The surface this binder covers, on a metal-binding protein from Methanobrevibacter, has two parts. One is a helical face rich in arginine and lysine, with a few hydrophobic side chains among the charges. The other is mostly loop, where methionines, a cysteine and a nearby phenylalanine sit among more lysines.

Target sequence: MKGISKLTADVDVAEFVEKYVDVERFQGLCKDCEDYGKNWSCPPFEFEVMDVWNSFNKLKIIAFKIDFDEDELVREYDDRELDFILKRVERMKIKLMNEIYMLEDENSYGLFLGKCNLCMKCTREFGMQCKMPFKMRYSIESLGGNVDQCIEDIFDFKILYAENNHLPEYIIFVGGLLYEKNNLE

The starting design is an 88-residue minibinder that meets this surface mainly with its third and fourth helices.

Starting sequence: SLEAYNMAKSLLKEMIDLGEDGAFELFYDLYESVKDNGGDLMDWFEHVWQAYNDLVEELDDDGEDALDRIQDVIERVYKEWLEEYYAQ

Predicted starting complex, target first:
């Protein structure tokens, strides 16, 4: 592994929502996802997603870009080897999420680097309430955001995936911080 | 509970210095003990995973090989329990 880069951009939530958020479209796509109805951080939700976006004025988009060495990129991995590497990459999210938590205060809300992975299997699959409600966070994509287009527009990177038993050139994890809470009561 | 978390954390730390077979045997023996005493295995595994996540944050790059073994052991035993859970 070559290294990890951190990329950030601050945007207006109203502008972000207009350009990148489409709750109905992405809820339709999520119904086909493995995690739909199985993870508390994923749809379907019992709340209005737009209420979350509309509660804040600003969004800090936070992307972590993991680069691999050239000898890793040219190598073909069998499925077990690739699974091993991707599990190590997924384990990095635990440390990276702490950077997002440390930015939070009473007027902000962090967004996860993907679906919640605090538990081995989410309690939603067992019909139980979340056991870590204070630590669980939603992601930009679970709230209807087009992360792929956002990252391409703002950072000029495409989100890549492993293909043909090879590592992608890089992996990008995308989260964020909603901040400047609307206190207009 | 805090006691369950602390016991899980201590177990995982003991596994750091063991090879794959020793780590599996140690973890599996405790799993069987919890199971045979009528313990809540779903809750137990949640404390195990919380302790594992905290261990990931505590160890530096030198700990990655140990974390690989520990994670593999936890996942293998969890898969066995989960298969039994859904078979009932």

Every structure and outcome here is a computational prediction, and none has been tested in the lab. Each candidate mutates the working design, meaning the best binder so far, and replaces it only by scoring above it.

## Candidate 1: E75D and L82F

On the binder's fourth helix, E75 forms a salt bridge with target K87, and L82 rests against target K121 and F126. What do a shorter acid and a larger hydrophobic group, E75D and L82F, do together?

Result: The candidate scores below the starting design. D75 keeps the salt bridge and F82 still meets K121, but binder positions 82 and 85 both lose target F126. That loss may outweigh new contacts around target C119 and M120, though neither mutation can be blamed alone.

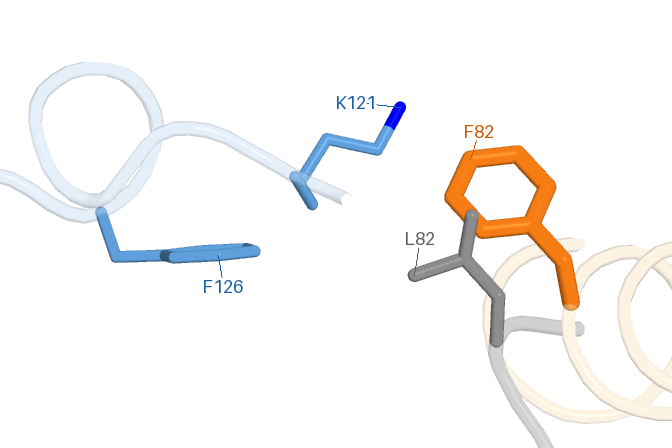
L82F beside target K121 and F126, with the old side chain in gray, the new one in orange and target residues in blue. Each close-up shows one of several predicted models, with close polar atoms joined by dashes; a bond that most other predictions lack is treated as absent in the text.

## Candidate 2: E46K

Binder E46, on the third helix, lies against target K131 and pairs with its charge. What happens when E46K makes the acid a base?

Result: The score falls far below the working design's, and the binder cannot be placed reliably on the target. Repulsion between the new lysine and K131 is a likely cause.

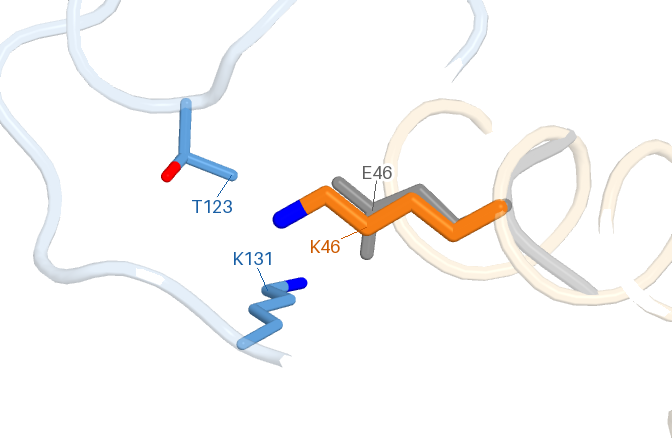
E46K laid onto the earlier design's pose, near target T123 and K131.

## Candidate 3: Q50V and E64Y

Binder Q50, on the third helix, touches target M132. Binder E64, on the fourth, holds target R91 through a salt bridge and a backbone hydrogen bond. How do Q50V and E64Y fare?

Result: Together they score far below the working design, with no dependable model of the complex. Valine gives up reach and polarity, and tyrosine gives up a negative charge. Either change could be responsible.

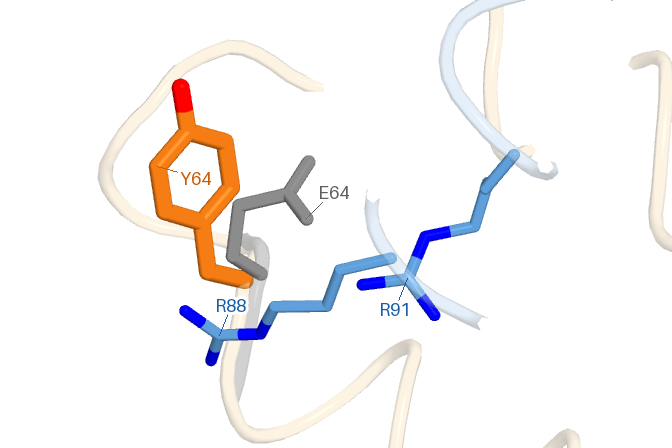
E64Y overlaid on the earlier design's pose, with target R88 and R91.

## Candidate 4: E75Y

Binder E75 offers its negative charge to target K87. Can an aromatic ring take its place, as in E75Y?

Result: This candidate lands far below the working design, and its position on the target is uncertain. Tyrosine cannot form the salt bridge, and its bulk may also be hard to accommodate.

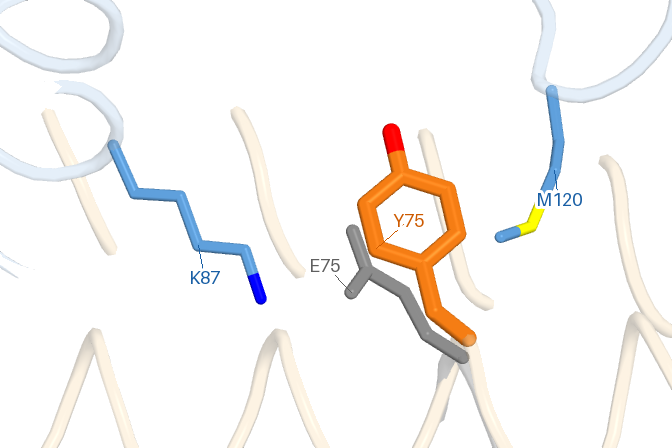
E75Y with target K87 and M120.

## Candidate 5: N53Q and L59M

Binder N53 sits on the third helix against target I94, while L59, in the following loop, makes a backbone hydrogen bond to target K95. What comes of two conservative mutations, N53Q and L59M?

Result: The pair scores above the working design, and both mutations carry forward. Q53 keeps the I94 contact and adds a hydrogen bond to the backbone of target N117, while M59 makes the same backbone bond as before. Glutamine's extra reach is a plausible explanation, but the two mutations are not tested separately.

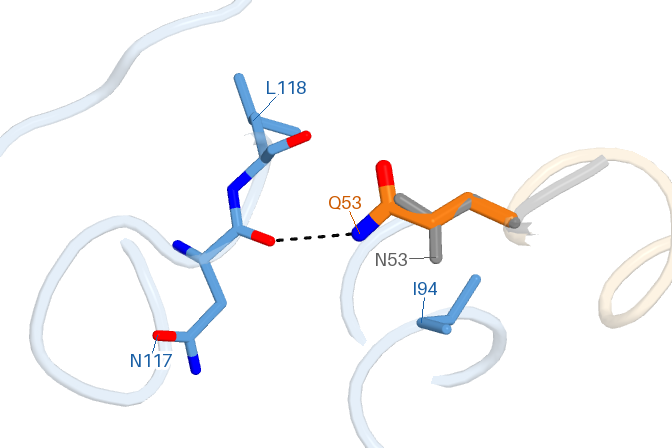
N53Q among target I94, N117 and L118.

## Candidate 6: L67E

Binder L67, on the fourth helix, lies against target R91. Does that arginine suit an acidic neighbor, as supplied by L67E?

Result: The candidate scores far below the working design and yields no trustworthy placement. Arginine has a hydrocarbon stem as well as a charged tip, and leucine may suit the stem. Glutamate could also crowd negative charge beside binder E64 and D68.

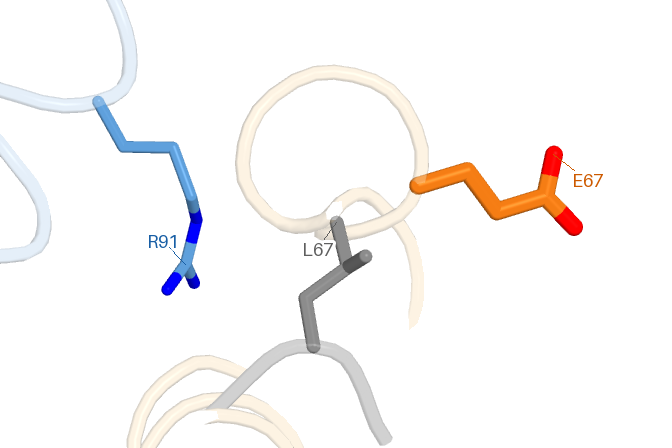
L67E laid onto the earlier design's pose, next to target R91.

## Candidate 7: E64D and E75V

Binder E64 and E75 pair with target R91 and K87, respectively. What if E64D shortens one acid while E75V removes the other?

Result: The combination comes in below the working design. D64 preserves both the salt bridge and the backbone hydrogen bond to R91, whereas V75 loses K87 and only grazes target M120. Position 75 therefore looks the likelier source of the drop.

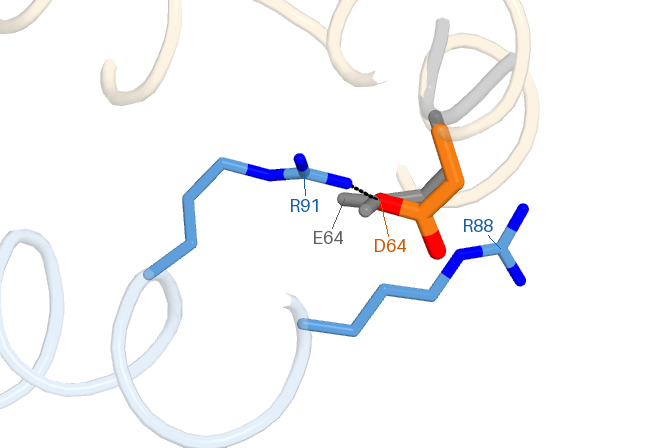
E64D with target R88 and R91.

## Candidate 8: E75L

Leucine is close to glutamate in size but carries no charge. How does E75L do on its own, in place of the binder's partner for target K87?

Result: It scores below the working design. L75 loses the salt bridge and makes only faint contact with target M120. Target R88 also changes partners, from binder D65 and D68 to D61 and E64. Hydrophobic bulk seems a poor substitute for charge at position 75.

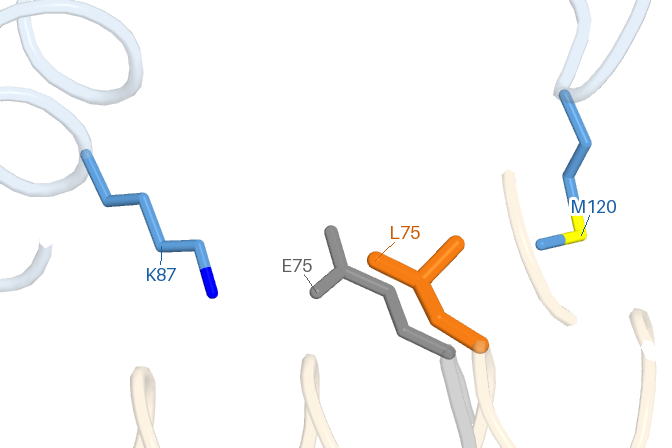
E75L near target K87 and M120.

## Candidate 9: E46I

Binder E46 both touches target K131 and forms a salt bridge with it. What does a branched, nonpolar side chain do here, in E46I?

Result: E46I scores above the working design and joins N53Q and L59M. The isoleucine stays against K131 and also reaches target C119, while binder Q50 gains hydrogen bonds to target K135 and the backbone of target L118. Farther away, binder D65 and D68 lose their salt bridges to target R88. The charge pair at position 46 is evidently dispensable, and nonpolar packing may serve better. That suggests the trouble with E46K is the added positive charge.

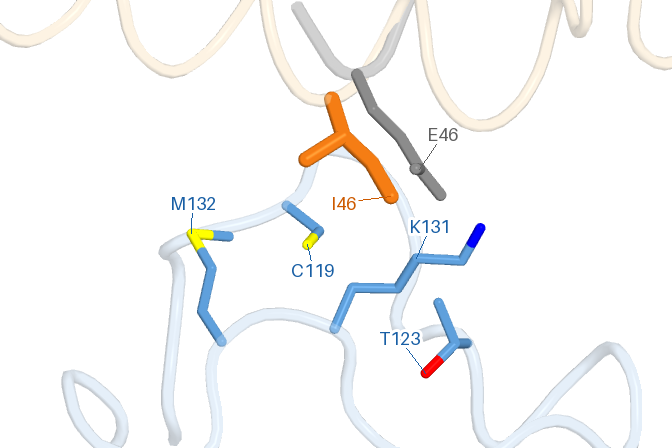
E46I surrounded by target C119, T123, K131 and M132.

## Candidate 10: E75P

In the working design, binder E75 now touches target M120 as well as pairing with target K87. What is the effect of E75P?

Result: The score drops far below the working design's. P75 keeps the M120 contact but loses K87, and new polar contacts from binder E64, D68 and Q71 do not compensate. Proline lacks the backbone hydrogen that a helix uses for bonding, so it probably distorts the fourth helix too.

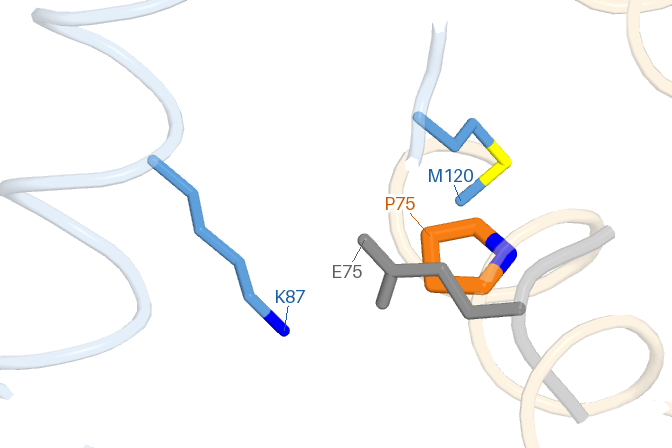
E75P beside target K87 and M120.

## Candidate 11: E57I

Near the end of the binder's third helix, E57 leans on target I94 and N98. How does E57I compare?

Result: This mutation scores above the working design and is kept. I57 touches the same two residues, while binder Y52 gains a hydrogen bond to target R91 and binder V56 comes against target K95. A nonpolar side chain is probably a better neighbor for I94, since covering a charged group means stripping away some of its water.

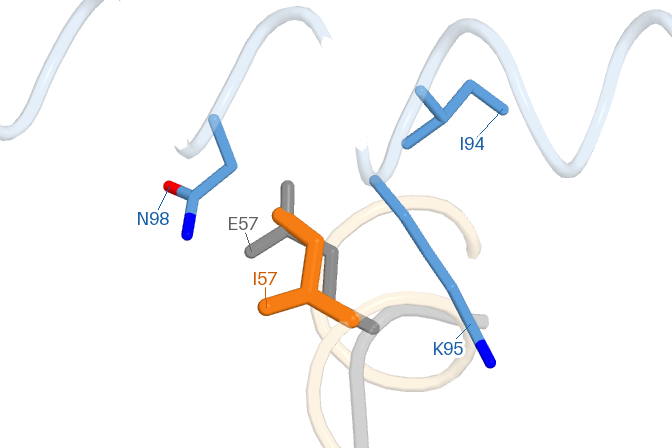
E57I with target I94, K95 and N98.

## Candidate 12: Q71Y

Binder Q71, midway along the fourth helix, hydrogen-bonds to target R91. What changes with the larger ring of Q71Y?

Result: The candidate scores about level with the working design and is not adopted. Y71 gives up the hydrogen bond and settles against target K87, and a few contacts appear elsewhere, including binder W49 with target L118. The gains and the loss may roughly cancel.

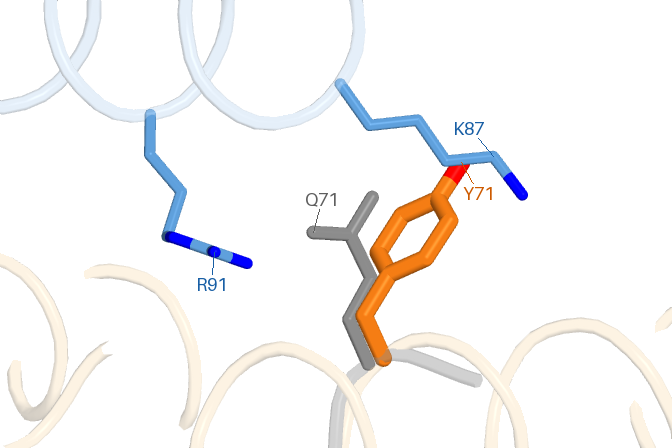
Q71Y alongside target K87 and R91.

## Candidate 13: D61L and D68L

On the binder's fourth helix, D61 only brushes target K95, while D68 touches target F84 and forms salt bridges with target R88 and R91. What follows from making both leucine, with D61L and D68L?

Result: The double mutant scores far below the working design. L61 has no consistent contact with the target. L68 lies against F84 and R91 but forms neither salt bridge, and binder Y52 loses its hydrogen bond to R91. Removing an acid shared by two arginines is the likely cost, although D61L may contribute.

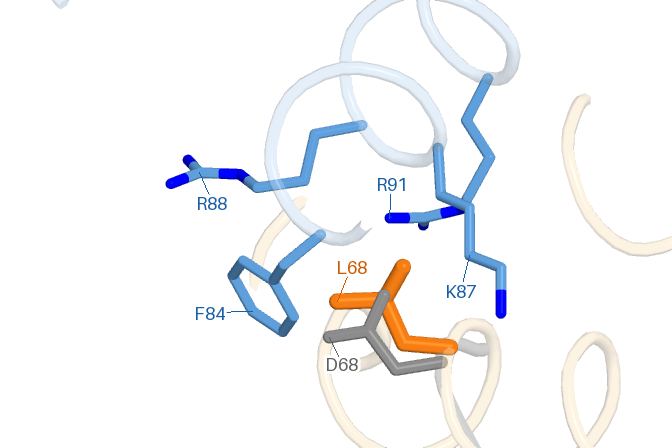
D68L among target F84, K87, R88 and R91.

## Candidate 14: Q71E

Binder Q71 meets target R91 with a neutral hydrogen bond. Does adding a charge, through Q71E, make a difference?

Result: The score is essentially unchanged, so Q71 stays. E71 does form a salt bridge with R91, but that arginine already has acidic partners in binder E64 and D68, and another may add little.

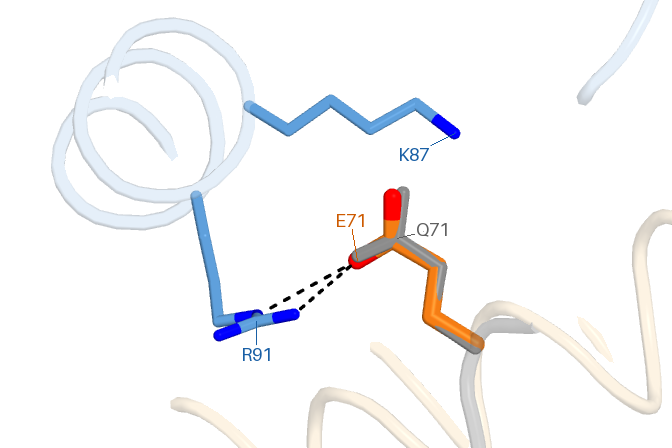
Q71E with target K87 and R91.

## Candidate 15: Y78H and K79E

On the fourth helix, binder Y78 rests on target M120, while its neighbor K79 has no lasting contact with the target. How does the design respond to Y78H and K79E?

Result: It scores on a par with the working design, and neither mutation is kept. H78 still meets M120, and E79 remains unengaged. A smaller ring appears adequate here, at least in this pairing.

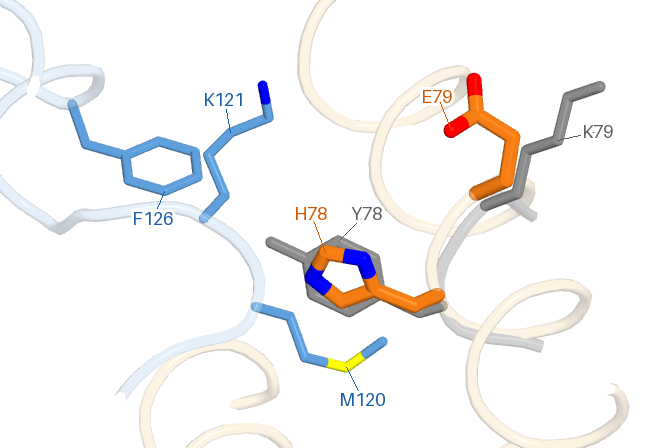
Y78H and K79E, with target M120, K121 and F126.

## Candidate 16: L67I

Binder L67 gives target R91 a nonpolar surface to lie on. Does it matter if L67I moves the side chain's branch point?

Result: The two designs score about the same, and leucine remains. I67 keeps the R91 contact, binder E64 gains a salt bridge to target R88, and binder Y52 loses its bond to R91. Taken with L67E, this suggests that nonpolar character matters more here than exact shape.

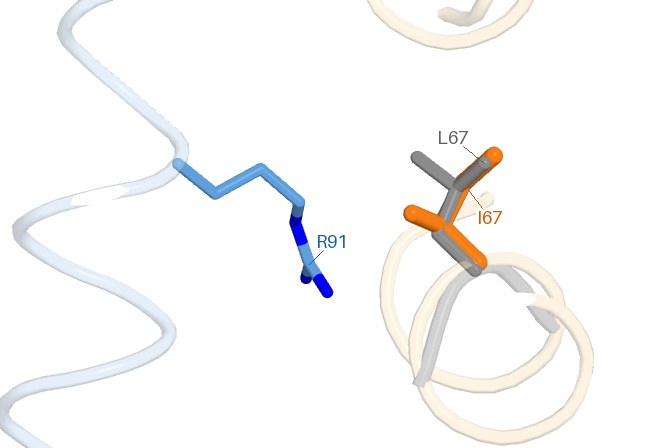
L67I next to target R91.

## Candidate 17: Y86E

Near the binder's C-terminus, Y86 only skims target K121, E125 and F126. What does an acid do there, in Y86E?

Result: The score barely moves, leaving the working design as it is. E86 retains just a glancing contact with K121, which fits a position at the rim that contributes little.

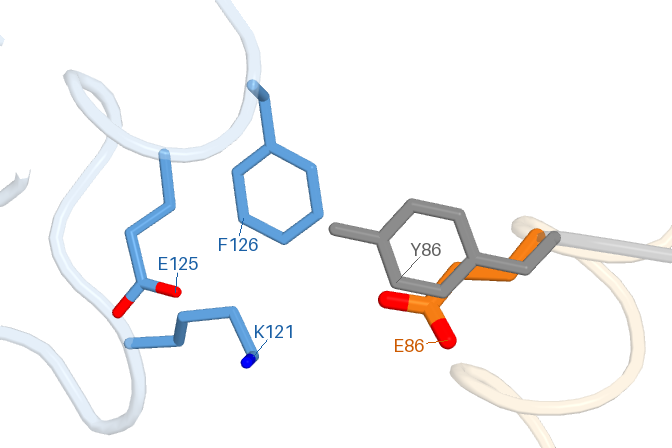
Y86E near target K121, E125 and F126.

## Candidate 18: Y52F

Binder Y52, on the third helix, hydrogen-bonds to target R91. What happens when Y52F removes its hydroxyl group?

Result: The candidate roughly ties with the working design, which keeps tyrosine. F52 lies against R91 without the hydrogen bond, so contact with the ring may be enough.

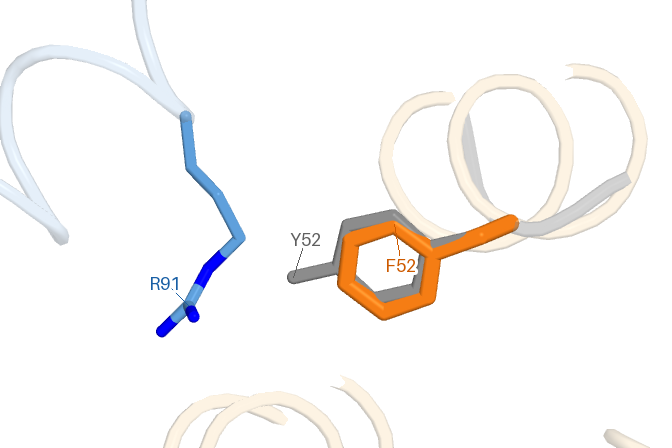
Y52F beside target R91.

## The final design

The best design in the series is candidate 11, which carries E46I, N53Q, E57I and L59M. It scores far above the start, and its interface is predicted with confidence.

Final sequence: SLEAYNMAKSLLKEMIDLGEDGAFELFYDLYESVKDNGGDLMDWFIHVWQAYQDLVIEMDDDGEDALDRIQDVIERVYKEWLEEYYAQ

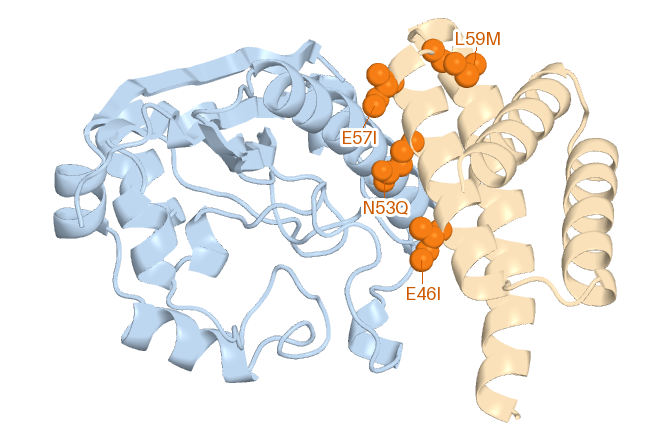
The whole final complex, with the target in pale blue, the binder in pale orange and the side chains that differ from the start as orange spheres.

## What this target wants from a binder

Opposite the target's basic helical face, the predictions favor well-placed acids. Binder E75 pairs with target K87, and every candidate that replaces it scores lower. Binder E64, D65 and D68 meet target R88 and R91, though none is tested alone. Beside R91, binder position 67 does best with a nonpolar side chain such as leucine or isoleucine.

Along the binder's third helix, the predictions favor isoleucine over glutamate at position 46, against target C119 and K131, and at position 57, against target I94 and N98. Between them, binder Q50 and Q53 reach the backbone of the target's loop with hydrogen bonds. Nonpolar contacts complete the modelled interface: binder W49, I74 and Y78 gather around target M120, and binder M42, L82 and Y85 around target F126. Most of these are never varied.

Binder positions 52, 71, 78, 79 and 86 tolerate the mutations tried. The predictions argue against lysine at 46, glutamate at 67, and hydrophobic residues or proline at 75. They also disfavor stripping acids from around the target's arginines, although that evidence comes only from paired mutations.